# An antibody Fv against an archaeal HEPN domain-containing protein

Target sequence: MDEFDKRRYTVVGDMALKTVEQAIEAVASREGKHFHVSPRMAHALRVKWAKENFPEISADLDIVWSAYGDLGYDGLDGNRAREAVEAMERIVDEIERRSGIRFR

Starting heavy and light variable domains: VH: EVQLLESGGGLVQPGGSLRLSCAASGFTISDVYTSWVRQAPGKGLEWVSSIYRRTGRTYYADSVKGRFTISRDNSKNTLYLQMNSLRAEDTAVYYCARDPLPYSDSYDYEAVWGQGTTVTVSS VL: QAVLTQPASLSASPGASASLTCTLRSGSGGKIIQIYWYQQKPGSPPQYLLRYQSDSFKQQGSGVPSRFSGSKDASANAGILLISGLQSEDEADYYCMISWGLHEVFGGGTKLTVL

Predicted complex (target, then binder):
Amino acid sequence: MDEFDKRRYTVVGDMALKTVEQAIEAVASREGKHFHVSPRMAHALRVKWAKENFPEISADLDIVWSAYGDLGYDGLDGNRAREAVEAMERIVDEIERRSGIRFR
Amino acid sequence: EVQLLESGGGLVQPGGSLRLSCAASGFTISDVYTSWVRQAPGKGLEWVSSIYRRTGRTYYADSVKGRFTISRDNSKNTLYLQMNSLRAEDTAVYYCARDPLPYSDSYDYEAVWGQGTTVTVSS
Amino acid sequence: QAVLTQPASLSASPGASASLTCTLRSGSGGKIIQIYWYQQKPGSPPQYLLRYQSDSFKQQGSGVPSRFSGSKDASANAGILLISGLQSEDEADYYCMISWGLHEVFGGGTKLTVL
């Protein structure tokens, strides 16, 4: 696995995280909930809100958020990158179906 | 005009197979979620299966998983339900439905139901 | 596993209002976000009535009279279908539905009798 492939996996993991965060923000906004605080506090509040309202996707949320994690050796490998994308797709599908918000 | 027309119902013996079709008009089935929902005589509505827009991901009720397969042919704008290993408890009216998915234009994604097709599983 | 519970039956007089509830229960928690309502008359397919998420994000089905409206009771984790000015043609079965766990979950239905 060369460095180009490792960089590609990191980009995929970051994309999955951003996609999930955008979906959560969209449905939260429709419920009148906004996370307008420090970036660190916003993440914690978003995670809490998402798991309270969508408990059925908590494991998938963990997969996506752990793939982004600030690991010492870390970066993603191909299996974890694939798992993160698959989890992201399930999250987006579930949020879309439960909320009726259409995501591109 | 938005319409869904089911066909392919009938009488079949336990263990048999049947394929239901649902022709859609007035909208593109790959733009929306479409589902099969059934209703046993005198009972309520039971979700059977859905096929998701764009990607074509499929989901099934536990009672039919492994026996039923939902699919679509986008060139014919038609939804299918292949039913294998049929059981007496699969006896129902089967409805094809466009699931509601409200976005910027709620009229395009309002729920629509077909007339239903009857499946009877009996010896 | 999520369950939507509806009263099996409800009766009300012509001209009155009927309030049909649909309560979500789940072992893992979770709240109603978007709730959908359908009407079914004997011998006919279900027909879409409306969906409700909030007063700012809701939809009336095409041709559905304005006397049908939706709301939520967040404390009870319930959706509510209100039918005001009841007419004899409102006598039907009413189903609520949500998406949950990539499945659709229907309530057991409420038979509304107008007498």

The site on this HEPN domain-containing protein centres on a charged helix bearing D93, E94, E96 and R97, and the tail from G100 to R104. Target R30, E31 and the loop around P55 complete it. Antibody residues are labelled heavy or light, and numbering runs sequentially along each chain, without an antibody scheme. However plausible they seem, the structures and binding effects here are predictions, not measurements.

Each step edits the reference, the best design so far, which is initially the starting antibody.

## Along the target's charged helix

Step 1 changes Y to R at heavy position 59 and E to Q at light position 104. The variant is predicted to bind worse. In the reference, heavy Y59 hydrogen-bonds to target D93, and light E104 forms a salt bridge with target R97. Glutamine lacks the charge for that bridge, which may matter, but neither new side chain can be placed reliably. Both edits are dropped.

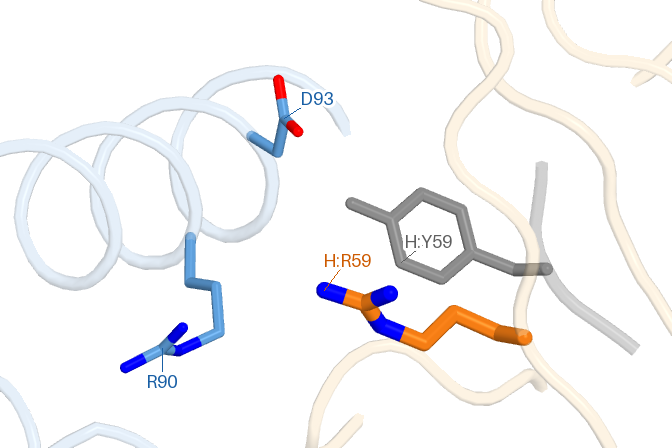
Y to R at heavy position 59 beside target R90 and D93, with the old side chain gray, the new one orange and target residues blue. Only one of the repeated predictions is pictured each time, with dashes for its possible hydrogen bonds; only those that persist from model to model count as bonds in the text.

Step 2 pairs Y to M at heavy position 52 with G to P at light position 30. Expected affinity is about the same, so the reference stays. Methionine rests against target D93 and R97 as tyrosine does, suggesting that a ring is not essential here. Light P30 settles against target P55, but light S28 loses its contact there.

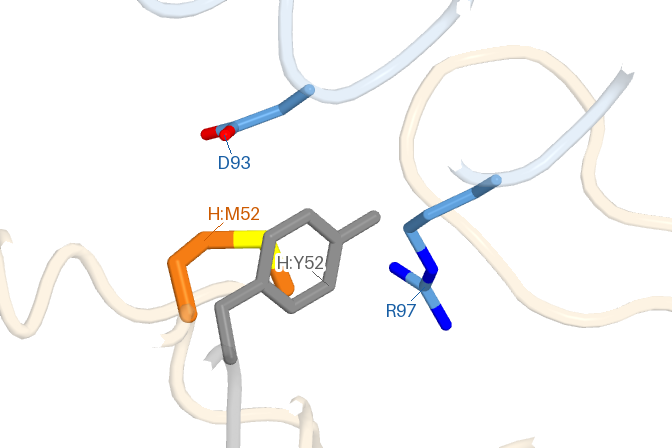
Y to M at heavy position 52, with target D93 and R97.

Step 3 changes W to H at light position 100 and L to Y at light position 102. By the model, binding is about as likely as before, and neither edit is kept. The smaller histidine still meets target E56 but gives up P55 and R98. Tyrosine trades packing on target D93 for I57 and adds a hydrogen bond to D60. Gains and losses may cancel.

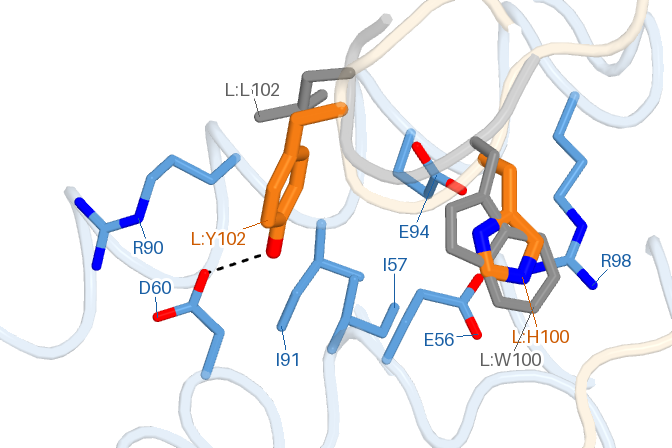
W to H at light position 100 and L to Y at light position 102, with target E56, I57, D60, R90, E94 and R98.

Step 4 brings D to Y at heavy position 99 and S to Y at light position 28. Predicted binding hardly moves, and the reference stands. Heavy Y99 replaces a salt bridge to target R97 with packing and a hydrogen bond to its backbone, so that charge pair appears replaceable. Light Y28 only grazes target P55, where serine makes closer contact.

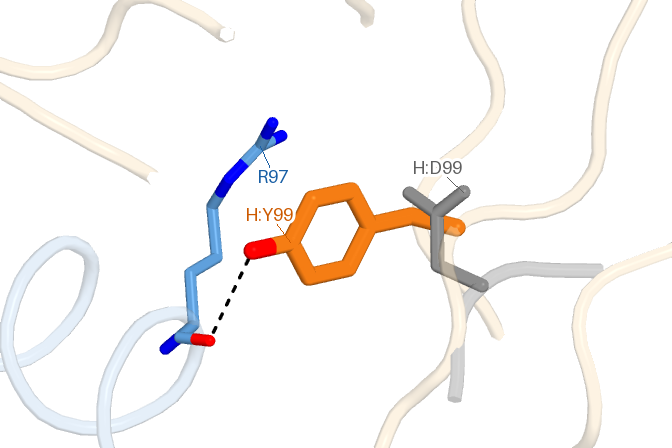
D to Y at heavy position 99, with target R97.

Step 5 changes Y to S at heavy position 33 and R to Y at heavy position 54. The pair is expected to leave affinity much as it is, and is set aside. Serine loses tyrosine's hydrogen bond to target E96 and its packing against R97. Heavy Y54 stays against target R104 without bringing a second positive charge, a relief that may offset the loss.

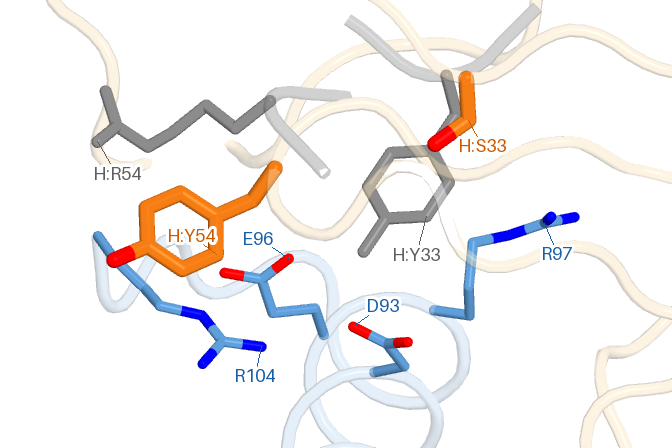
Y to S at heavy position 33 and R to Y at heavy position 54, with target D93, E96, R97 and R104.

## The heavy loops at the target's tail

Step 6 combines R to W at heavy position 53 with L to F at heavy position 101. This design is predicted to bind better and becomes the reference. The old heavy R53 forms a salt bridge with target E96 and a hydrogen bond to the F103 backbone, but lies near the positive R102 and R104. Tryptophan gives up both bonds and keeps the packing on target R102, plausibly helping by removing repulsion. Heavy F101 retains leucine's contact with target G100, though not E96. Elsewhere, heavy Y103 gains a backbone hydrogen bond with target R102, and heavy D99 loses its salt bridge. Neither edit can be credited alone.

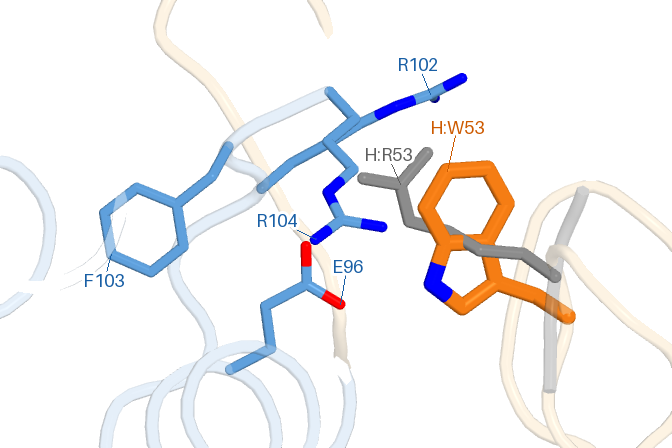
R to W at heavy position 53, with target E96, R102, F103 and R104.

Step 7 changes P to E at heavy position 102 and Y to D at heavy position 103. Together they are expected to enhance affinity greatly, and both join the reference. Where proline simply leans on target R102, glutamate forms a salt bridge with target R30 and backbone hydrogen bonds with G100 and R102. Before the edit, those backbone bonds belong to heavy Y103; its replacement scarcely reaches target R102. Heavy D99 also regains its bridge to target R97. Added negative charge probably suits this arginine-rich patch, and replacing proline supplies a backbone NH that may help the loop pair with the tail.

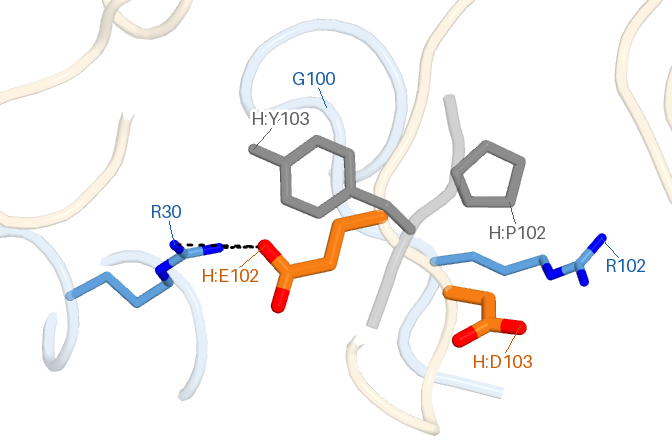
P to E at heavy position 102 and Y to D at heavy position 103, with the old binder laid onto the new pose beside target R30, G100 and R102.

## Between the helix, the tail and target R30

Step 8 introduces Y to K at heavy position 52 and S to N at heavy position 104. The result is less likely to bind, by the model, and is discarded. Lysine gains salt bridges to target D93 and E96 but loses tyrosine's packing and hydrogen bond with R97. Asparagine loses serine's backbone bond with target R102. The new charge pairs apparently fail to cover these losses.

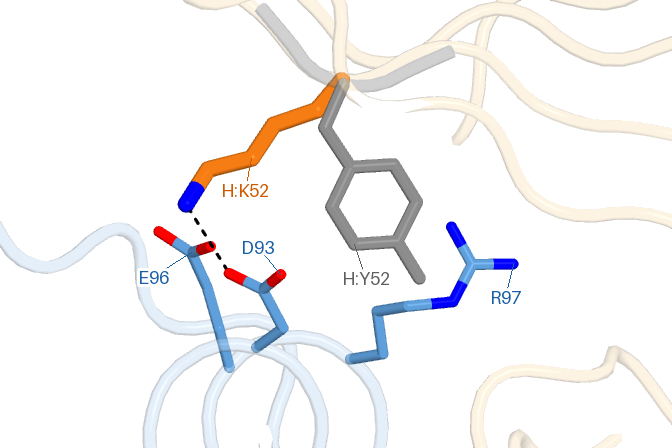
Y to K at heavy position 52, with target D93, E96 and R97.

Step 9 changes G to N at light position 29 and Y to G at light position 36. The variant is predicted to bind far worse, so the reference holds. Direct contacts explain little, since neither position does more than brush the target before or after. However, heavy E102 loses its backbone bond to target G100 and switches its salt bridge from target R30 to R102, while heavy D103 takes over target R30. Light Y36 may support the heavy loop, or light G29 may provide needed flexibility.

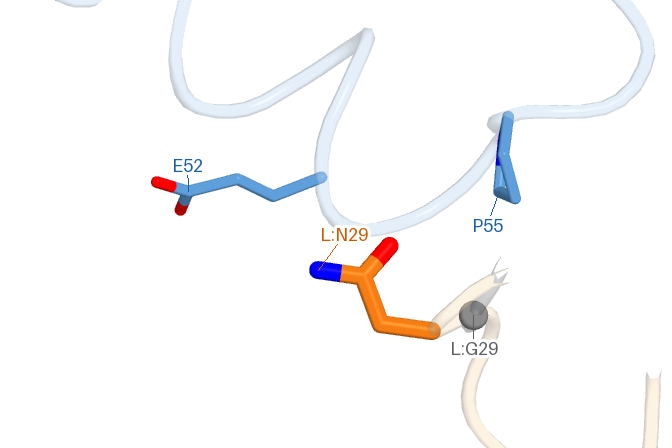
G to N at light position 29, with target E52 and P55.

Step 10 couples Y to K at heavy position 52 with E to N at heavy position 102. These edits are expected to reduce affinity and are not kept. Lysine again exchanges contact with target R97 for two salt bridges. Heavy N102 preserves the backbone bonds but offers target R30 a neutral hydrogen bond in place of a charge pair. Either edit could be responsible.

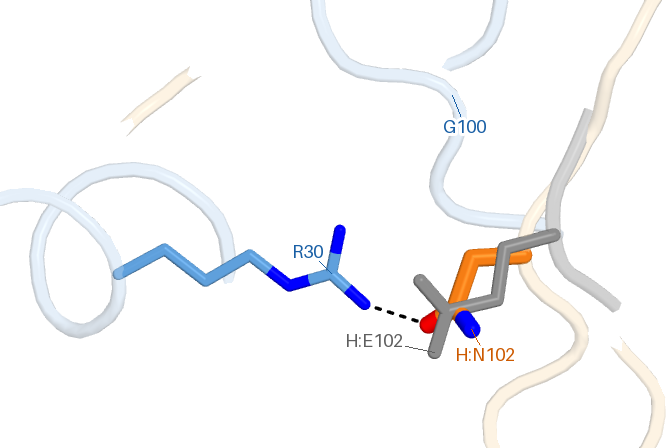
E to N at heavy position 102, with target R30 and G100.

Step 11 changes S to Y at heavy position 104 and F to Y at light position 57. Modelled affinity stays roughly level, and the reference is unchanged. Heavy Y104 keeps the backbone bond with target R102, which uses no side-chain atoms. Light Y57 lies against target R30 as phenylalanine does, its hydroxyl adding no evident contact.

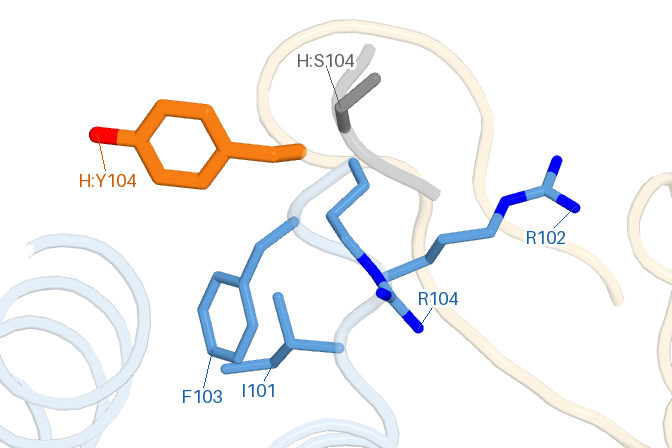
S to Y at heavy position 104, with target I101, R102, F103 and R104.

## Where both chains meet the helix

Step 12 makes the edits W to L at light position 100 and L to E at light position 102. Binding is predicted to be worse, and both are dropped. Light L100 retains target R98 but loses P55 and E56. Light E102 loses leucine's packing on target R90, D93 and E94, along with the backbone bond to E94. Those two target acids may repel the glutamate.

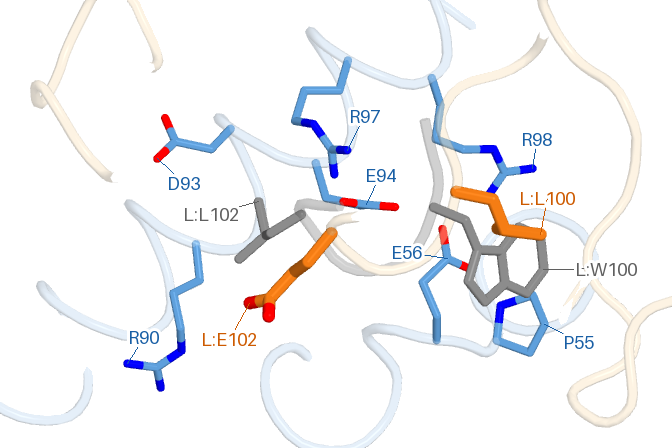
W to L at light position 100 and L to E at light position 102, with target P55, E56, R90, D93, E94, R97 and R98.

Step 13 changes Y to R at heavy position 33 and S to E at heavy position 104. By the model, this variant is less likely to bind, so the reference remains. Heavy E104 keeps the backbone bond and adds contact with target F103. Heavy R33 loses tyrosine's packing on target R97, and heavy D99 loses its bridge there too. Since serine at heavy position 33 is tolerated in step 5, positive charge is a likelier problem than the missing ring.

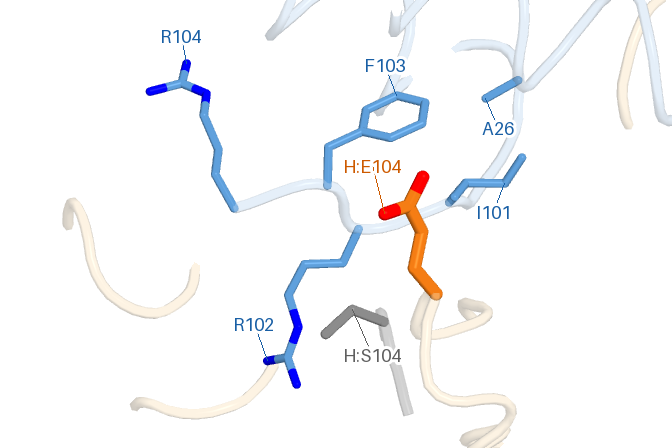
S to E at heavy position 104, with target A26, I101, R102, F103 and R104.

Step 14 joins Y to K at heavy position 52 with L to H at light position 102. The combination is expected to reduce affinity and is not carried forward. Histidine keeps target R90 and E94, loses D93 and adds a backbone hydrogen bond to R97. Lysine once more bridges the target's acids while losing target R97. All three variants with this lysine fare worse, which casts suspicion on it, although it is never tested alone.

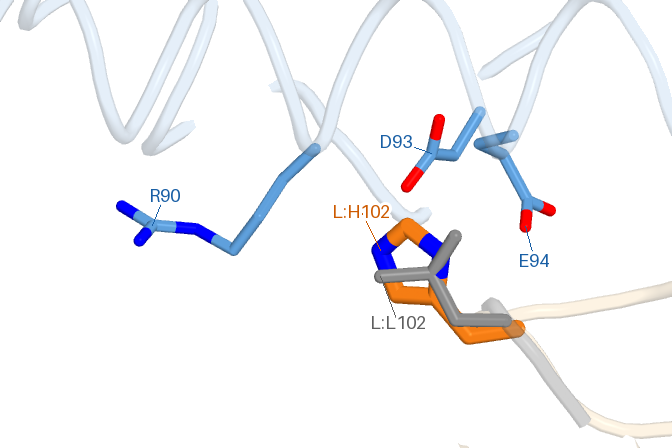
L to H at light position 102, with target R90, D93 and E94.

## The whole interface

The best design comes from step 7 and carries heavy W53, F101, E102 and D103. It is predicted to bind far better than the start, with moderate confidence in the modelled interface.

Final sequence: VH: EVQLLESGGGLVQPGGSLRLSCAASGFTISDVYTSWVRQAPGKGLEWVSSIYWRTGRTYYADSVKGRFTISRDNSKNTLYLQMNSLRAEDTAVYYCARDPFEDSDSYDYEAVWGQGTTVTVSS VL: QAVLTQPASLSASPGASASLTCTLRSGSGGKIIQIYWYQQKPGSPPQYLLRYQSDSFKQQGSGVPSRFSGSKDASANAGILLISGLQSEDEADYYCMISWGLHEVFGGGTKLTVL

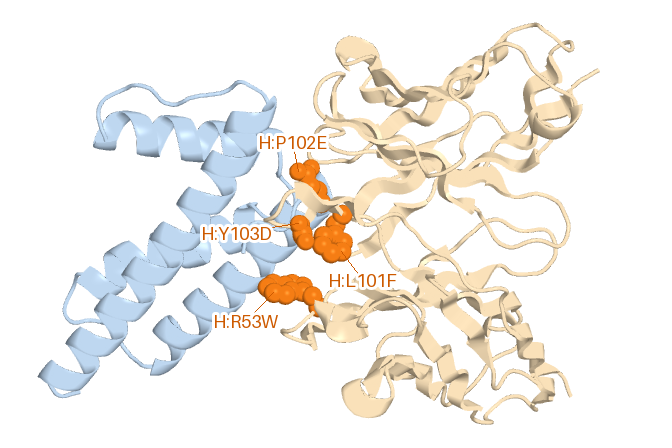
The final complex, with the target pale blue, the binder pale orange and side chains that differ from the start as orange spheres.

Near the target's basic tail and R30, the predictions favor aromatic residues at heavy positions 53 and 101 and acidic ones at heavy 102 and 103, each supported only as a pair. They also favor preserving backbone pairing through heavy 102 and 104.

Along the helix, they favor a bulky, uncharged side chain at heavy 52 (Y or M) and light 102 (L or Y), with heavy Y59 and light E104 retained as partners for target D93 and R97. They argue against positive charge at heavy 33 or 52 and an acid at light 102. Light G29 and Y36 are best left alone, because editing them together carries a large predicted cost despite their slight contact with the target.